A tryptophan on one of the target's helices offers its broad ring to a binder, with a second tryptophan in a nearby loop and charged side chains on either flank. The target is a bacterial GIY-YIG domain-containing protein, and the binder is a helical miniprotein of 66 residues. Every structure and binding outcome here is a prediction, with no laboratory measurement behind it.

Target sequence: MLMAFYVYIMANRRNGTLYIGSTDDLARRVFEHQSQVRGFTAKYGCTMLVWFERHETRESALIRERRLKEWLRSWKLMLIEESNPDWRDLGSDFLG

Starting binder: QLSPQAQEAFRELERNEVAADEDEPAEGEEAGSRRARILRALRKLHAVSPDEEAIVIRLLRRRMQQ

Co-folded model of the target and the binder:
């Protein structure tokens, strides 16, 4: 059984509010964030997937998620902009 | 207390975060190099334990508040 885990960042706009999470089903989780009426991403409108990273194990993804949540904001912005300088919504790209 | 790798990452981050406005001058290409150095240091920090990373981040936050 092929398993993949993802750490990801949602945003509401360029240089905006960020939400960091991890999941074993990125497409479903992004859809849930876009559809939620309660919770952090609903409150701040964090509906764009701006960054993600694939991991081969759940443990690796959880460790990365926890570490990223402790990073300085400027570091998170640099990480996003390294691969996504235009802050595109990457939702369609990870299916491709 | 910190491993050599964690100490190196801390010093590199400290140099680029705390002293940036004096030593980060405006030589164009140098600004891009600072971002690359920070990202490289963060990759090194990822190689150390989460506990050591937390210590490094706490130390940096104290330095930036001074």
């Amino acid at each position: 059984m092929l398993m993949a885990f993802y750490v990801y960042i949602m945003a509401n706009r360029r240089n905006g509010t960020l939400y960091i999470g991890s999941t074993d089903d990125l497409a479903r989780r992004v859809f849930e964030h876009q559809s939620q009426v309660r919770g952090f991403t609903a409150k701040y409108g964090c509906t764009m997937l701006v960054w993600f990273e694939r991991h081969e194990t759940r443990e690796s993804a959880l460790i990365r998620e926890r570490r990223l949540k402790e990073w300085l904001r400027s570091w998170k912005l640099m990480l996003i902009e390294e691969s996504n300088p235009d802050w595109r919504d990457l939702g369609s790209d990870f299916l491709g | 207390q910190l491993s050599p790798q964690a100490q190196e990452a801390f010093r590199e981050l400290e140099r680029n975060e705390v002293a940036a406005d004096e030593d980060e001058p405006a030589e164009g290409e140098e600004a891009g190099s600072r971002r690359a150095r920070i990202l490289r240091a963060l990759r090194k920090l990822h190689a150390v334990s989460p506990d050591e990373e937390a210590i490094v981040i706490r130390l940096l936050r104290r330095r930036m508040q001074q």

The two rings are the target's Trp75 and Trp71. Each round mutates the binder and compares the result with the template, meaning the best design so far.

Round one changes Leu42 to Met and Glu53 to Val. Leu42 rests against both target tryptophans, while Glu53 forms a salt bridge with the target's Arg67 and hydrogen-bonds to Trp71. When the pair enters the template, predicted binding declines sharply, and no reliable complex emerges. Valine cannot make glutamate's polar contacts, though methionine may share the blame.

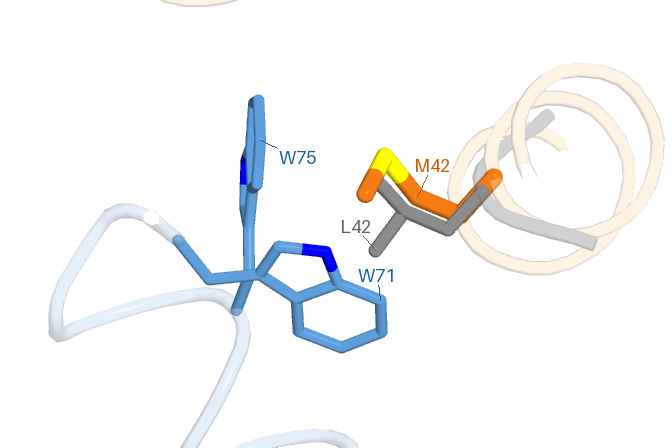
Leu42 to Met, overlaid on the template's pose near Trp71 and Trp75, with the old side chain gray, the new one orange and target residues blue. Each close-up shows one of several predicted models, with close polar atoms joined by dashes; the description keeps to bonds found in a majority of the models.

Next come Arg43 to Tyr and Arg61 to Leu. Arg43 pairs with the target's Glu82, and Arg61 hydrogen-bonds to the backbone of its Glu70 while touching Leu72. The takeaway is that modelled binding deteriorates badly, leaving the pose uncertain. Losing either arginine's polar contact could be responsible.

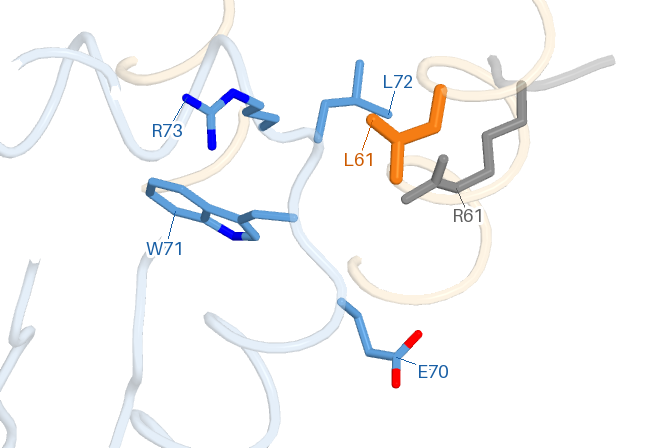
Arg61 to Leu, overlaid on the template's pose beside the target's Glu70, Trp71, Leu72 and Arg73.

Round three combines Leu39 to Asp with Arg61 to His. Leu39 lies against the target's Met78 and Glu82, and Arg61 reaches Glu70 and Leu72. The computed verdict is much worse, with no dependable placement. Aspartate may repel Glu82, and histidine may fall short of the Glu70 backbone.

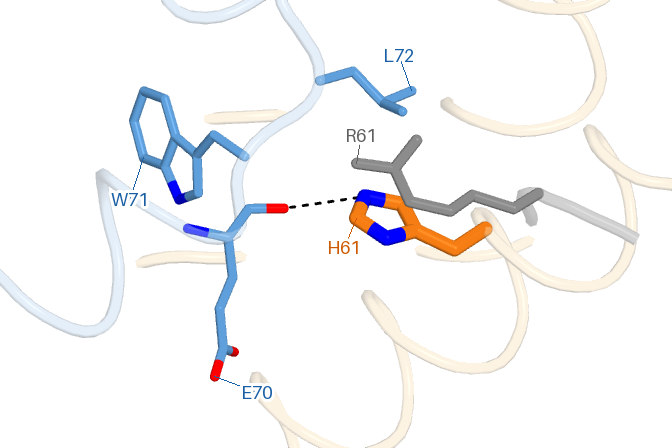
Arg61 to His, with the target's Glu70, Trp71 and Leu72.

Leu45 to Phe and Glu53 to Ile follow. Leu45 makes a backbone hydrogen bond with the target's Arg67, the residue Glu53 pairs with. The predicted grip loosens greatly, and the binder has no trustworthy position. Added bulk at 45 and lost polarity at 53 are both plausible causes.

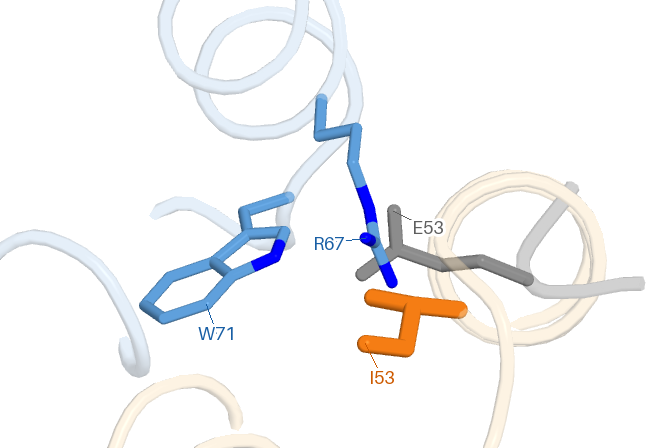
Glu53 to Ile, overlaid on the template's pose near the target's Arg67 and Trp71.

Round five brings Ile38 to Val, Leu39 to Phe and Glu53 to Gln. The first two touch the target's Met78, and Glu53 engages Arg67 and Trp71. The modelled interaction suffers heavily, with no clear binding mode. The packing around Met78 is reshaped just as a charge disappears, so the effects cannot be separated.

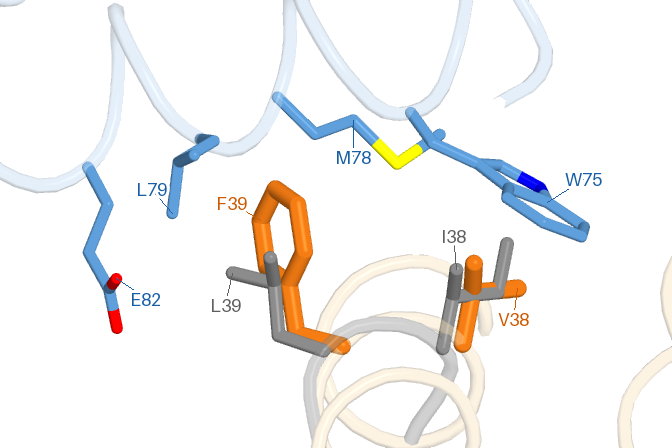
Leu39 to Phe and Ile38 to Val, overlaid on the template's pose by the target's Trp75, Met78, Leu79 and Glu82.

Round six tests Leu42 to Phe alone, where the binder meets both target tryptophans. With this mutation in the template, predicted binding falls steeply and the docking becomes unreliable. Aromatic rings often pack well together, but this space may be too tight for another.

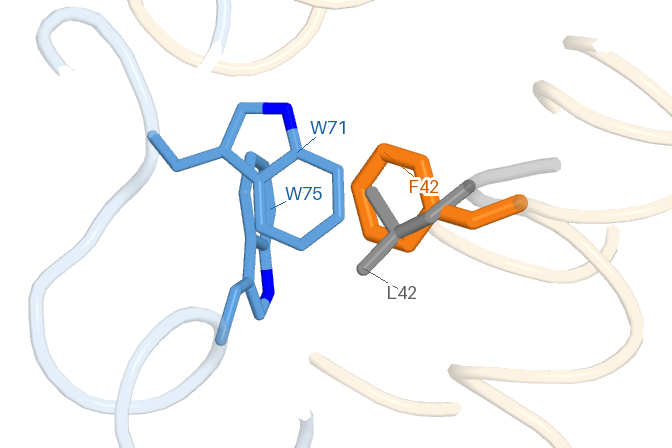
Leu42 to Phe, with the target's Trp71 and Trp75.

Leu42 to Tyr replaces the same tryptophan-facing leucine. The takeaway is a severe drop in computed binding, again without a credible pose. Both aromatic replacements fare poorly on their own, suggesting that shape matters here as well as hydrophobicity.

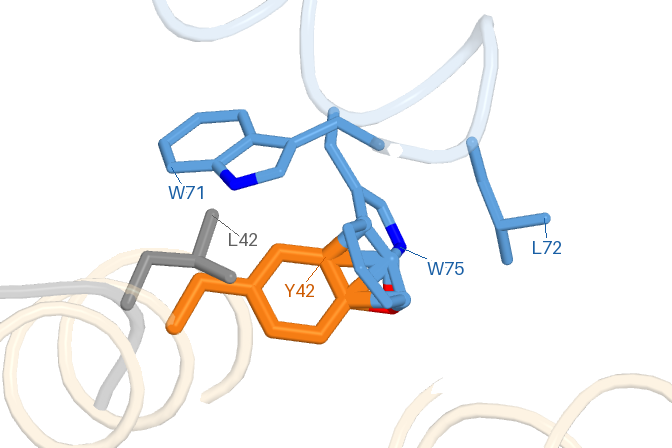
Leu42 to Tyr, with the target's Trp71, Leu72 and Trp75.

Round eight is His46 to Tyr. The histidine leans on the target's Arg64 and makes a backbone hydrogen bond with Arg67. The predicted verdict is far worse, and the complex is poorly defined. The larger ring may crowd this end of the binder's second helix.

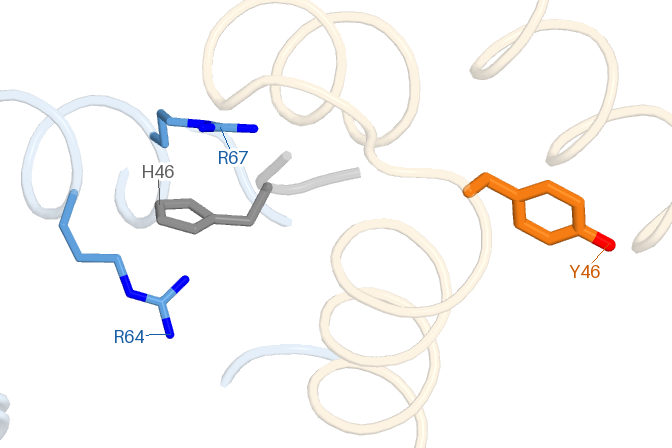
His46 to Tyr, overlaid on the template's pose near the target's Arg64 and Arg67.

Arg35 to Leu, Ser49 to Asp and Glu53 to Thr arrive together. Arg35 lies along the target's Met78 and pairs with Glu81, Ser49 only grazes Arg67, and Glu53 pairs with that arginine. The modelled grip loosens drastically, with no convincing pose. Salt bridges are given up on both flanks, which may be too much at once.

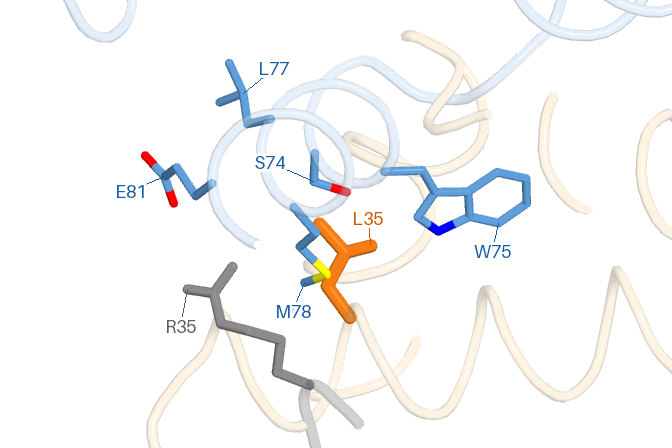
Arg35 to Leu, overlaid on the template's pose by the target's Ser74, Trp75, Leu77, Met78 and Glu81.

Round ten makes Arg35 to His, Leu39 to His and Val48 to Tyr. The first two cover the target's Met78 and reach Glu81 and Glu82 respectively, while Val48 has a backbone hydrogen bond with Arg67. The predicted interaction suffers greatly, and placement is uncertain. Histidine, shorter and mostly neutral, is probably a poor substitute for Arg35, though any of the mutations could contribute.

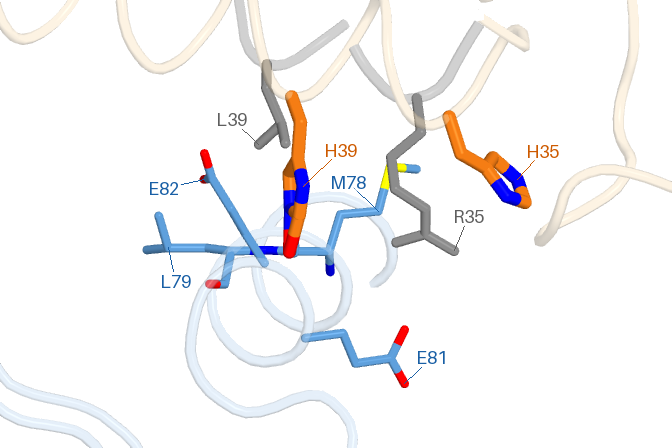
Leu39 to His and Arg35 to His, with the target's Met78, Leu79, Glu81 and Glu82.

Round eleven pairs Val48 to Leu with Leu60 to Ile. Val48 meets the target's Arg67 from a binder loop, and Leu60 touches Trp75 from the third helix. When both are introduced, predicted binding improves, and this variant becomes the template. The new residues keep the same contacts, which leaves the gain unexplained and neither mutation with sole credit.

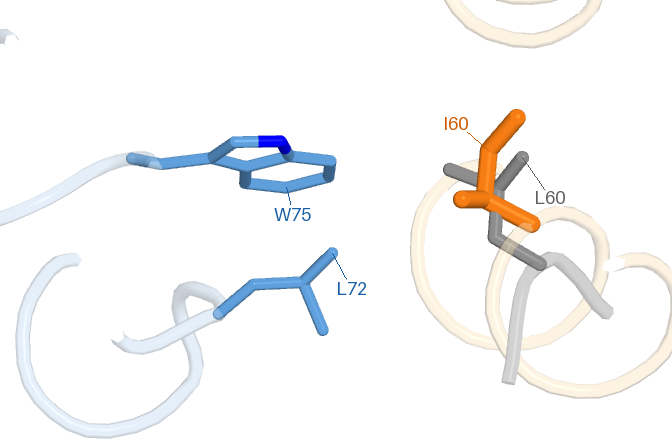
Leu60 to Ile, with the target's Leu72 and Trp75.

Next are Glu17 to Ser, Arg43 to Lys and Ile60 to Val. Glu17 hydrogen-bonds to the target's Trp75, Ile60 rests on that ring, and Arg43 pairs with Glu82. The takeaway is that computed binding deteriorates, so the template stays. All the replacements preserve those contacts, but the binder's Leu45 trades Trp75 for Trp71, and His46 loses its backbone bond with Arg67. Shorter side chains may let the binder settle differently.

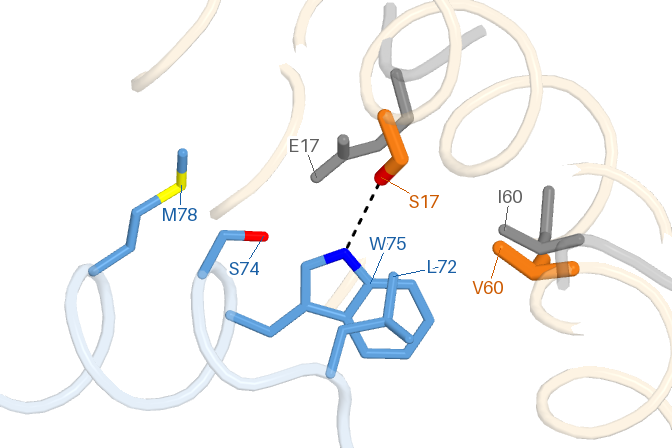
Glu17 to Ser and Ile60 to Val, with the target's Leu72, Ser74, Trp75 and Met78.

Round thirteen tries Glu17 to Ala alone, at the first helix's hydrogen bond to the target's Trp75. The predicted verdict is worse. Alanine makes no lasting contact with the target, suggesting that a polar partner for the tryptophan is useful.

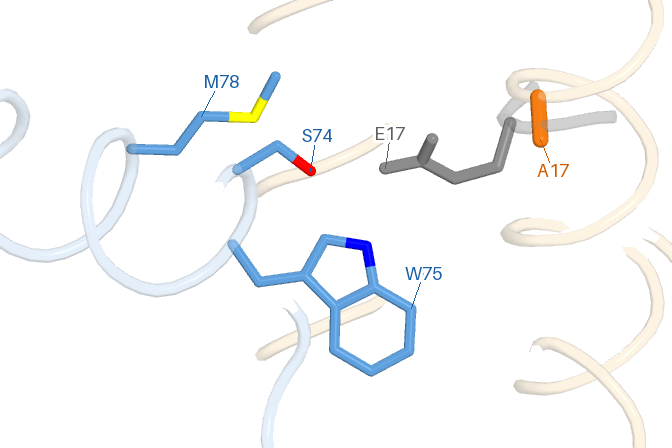
Glu17 to Ala, with the target's Ser74, Trp75 and Met78.

Ala54 to Val alters a residue that just brushes the target's Glu70. The modelled grip loosens. Valine finds no steady partner, and the binder's Leu45 loses touch with Trp75. A branched side chain, less suited to a helix than alanine, may disturb the surrounding fit.

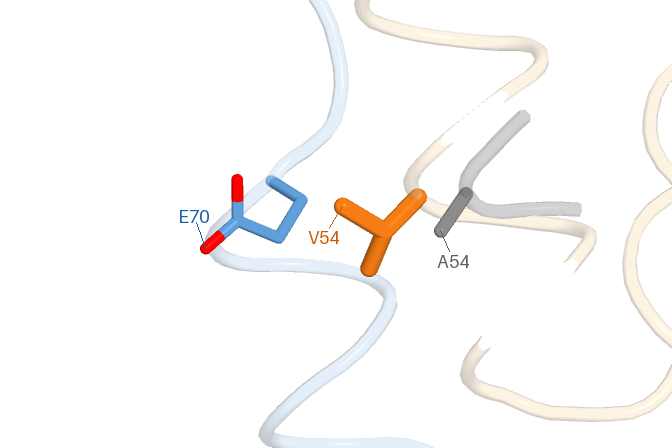
Ala54 to Val, with the target's Glu70.

Round fifteen combines His46 to Ser, Ala47 to Ser and Arg61 to Lys. His46 now packs against and hydrogen-bonds to the target's Arg64, besides its backbone bond with Arg67. Ala47 has no regular partner, and Arg61 meets Glu70 and Leu72. The predicted interaction benefits, and all three mutations join the template.

Ser46 retains only the hydrogen bond to Arg64, Ser47 stays clear of the target, and Lys61 takes over arginine's contacts. The target's Arg67 also loses its backbone bond with Leu48 and its salt bridge with Glu53. These contacts do not account for the gain, but they suggest that this salt bridge is dispensable.

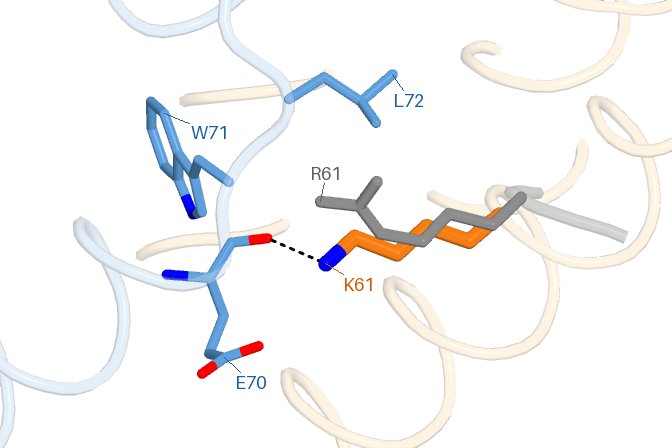
Arg61 to Lys, with the target's Glu70, Trp71 and Leu72.

Round sixteen is Ile57 to Ala. In the current template, this isoleucine packs against the target's Glu70 and Trp71. With the mutation in place, computed binding declines sharply. Ala57 touches Trp75 instead, while Arg67 regains its bonds with binder positions 46, 48 and 53. Those polar contacts apparently cannot make up for the missing hydrophobic bulk.

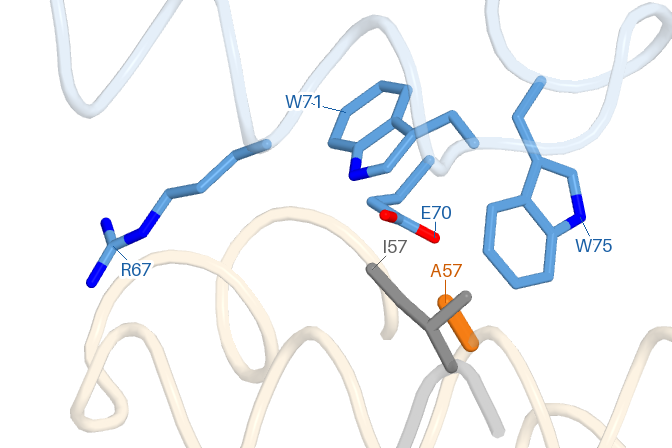
Ile57 to Ala, with the target's Arg67, Glu70, Trp71 and Trp75.

Leu39 to Ala trims a residue lying against the target's Met78 and Glu82. The takeaway is that predicted binding improves, giving a new template. Ala39 touches only Glu82, but the binder's Leu42 now reaches Met78, Glu17 packs on Leu72, and Ala54 meets Arg67. A small, neutral side chain may let the helices sit closer to the target, consistent with the poor showing of combinations carrying Asp, Phe or His here.

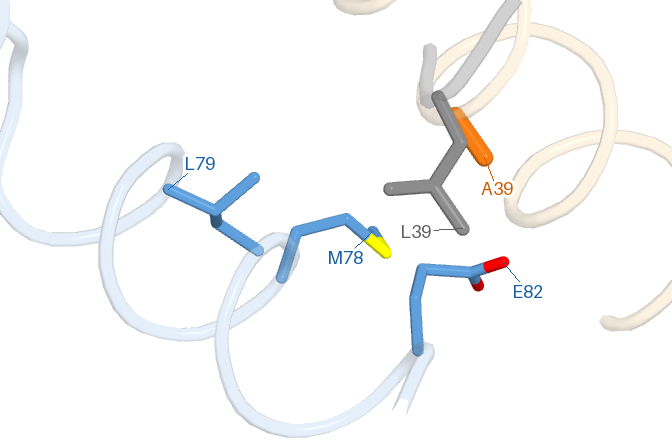
Leu39 to Ala, with the target's Met78, Leu79 and Glu82.

Round eighteen makes Ala39 to Asp and Leu42 to Met. Ala39 touches the target's Glu82, and Leu42 spans Trp71, Trp75 and Met78. The modelled verdict is far worse, without a reliable complex. Charge repulsion and altered central packing are both candidates, since neither mutation has been tested alone.

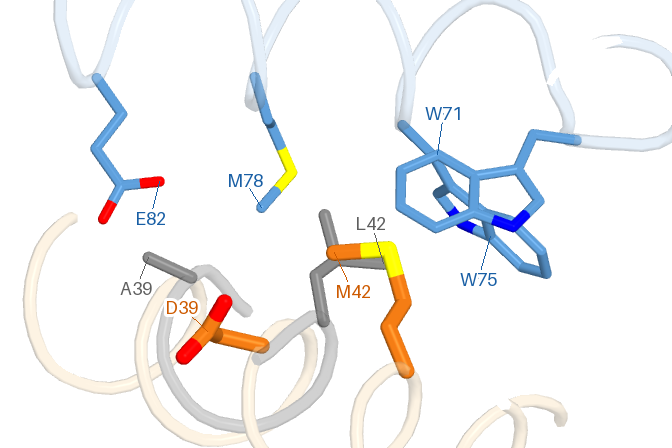
Leu42 to Met and Ala39 to Asp, with the target's Trp71, Trp75, Met78 and Glu82.

Round nineteen pairs Arg35 to Leu with Ser46 to Ala. Arg35 meets the target's Met78 and Glu81, and Ser46 hydrogen-bonds to Arg64. The predicted grip loosens greatly, leaving the pose in doubt. Each mutation removes a polar contact at one end of the second helix, and either loss could matter.

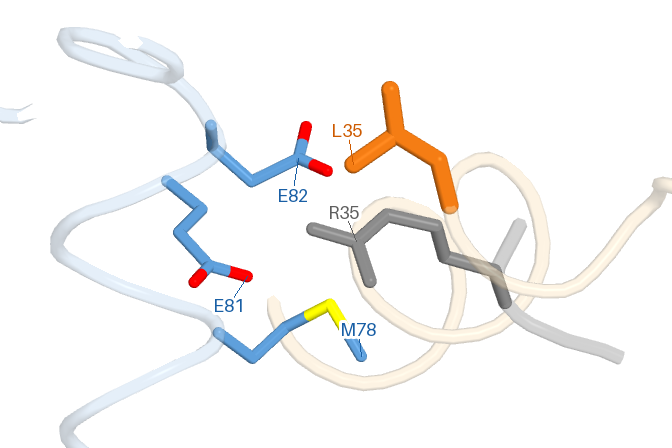
Arg35 to Leu, overlaid on the template's pose by the target's Met78, Glu81 and Glu82.

The best design overall comes from round seventeen and carries Leu39 to Ala, His46 to Ser, Ala47 to Ser, Val48 to Leu, Leu60 to Ile and Arg61 to Lys. It is predicted to bind far better than the start, with a confidently modelled interface.

Final binder: QLSPQAQEAFRELERNEVAADEDEPAEGEEAGSRRARIARALRKLSSLSPDEEAIVIRLIKRRMQQ

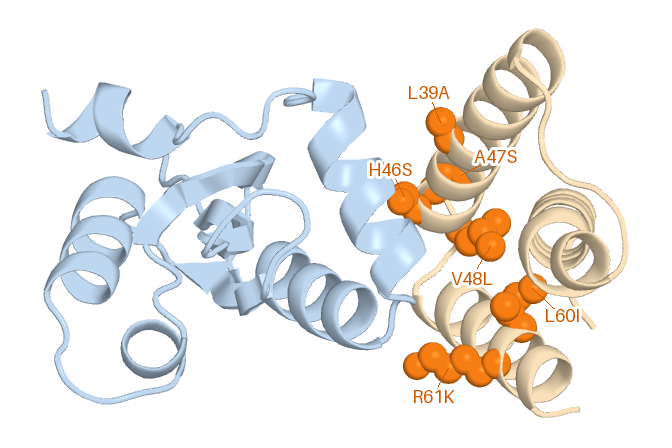
The whole final complex, with the target pale blue, the binder pale orange and side chains that differ from the start as orange spheres.

The predictions favor a close aliphatic fit around the target's tryptophans. The binder's Leu42 and Ile57 have the clearest support, with Leu13, Leu45 and Ile60 also covering Trp75. Its Ile38 and Met64 extend the packing to the target's Met78 and Leu72. Binder positions 39 and 54 do best as alanine, and 17 favors a hydrogen-bonding partner for Trp75.

Around that core, the favored binder places Arg35 and Arg43 opposite the target's Glu81 and Glu82, Lys61 at the Glu70 backbone, Ser46 at Arg64, and Glu53 against Arg67 and Trp71. These preferences are less certain because they come from combined mutations, as does the warning against an acid at 39. The clearest things to avoid are aromatic rings at 42, tyrosine at 46, valine at 54, and alanine at 17 or 57.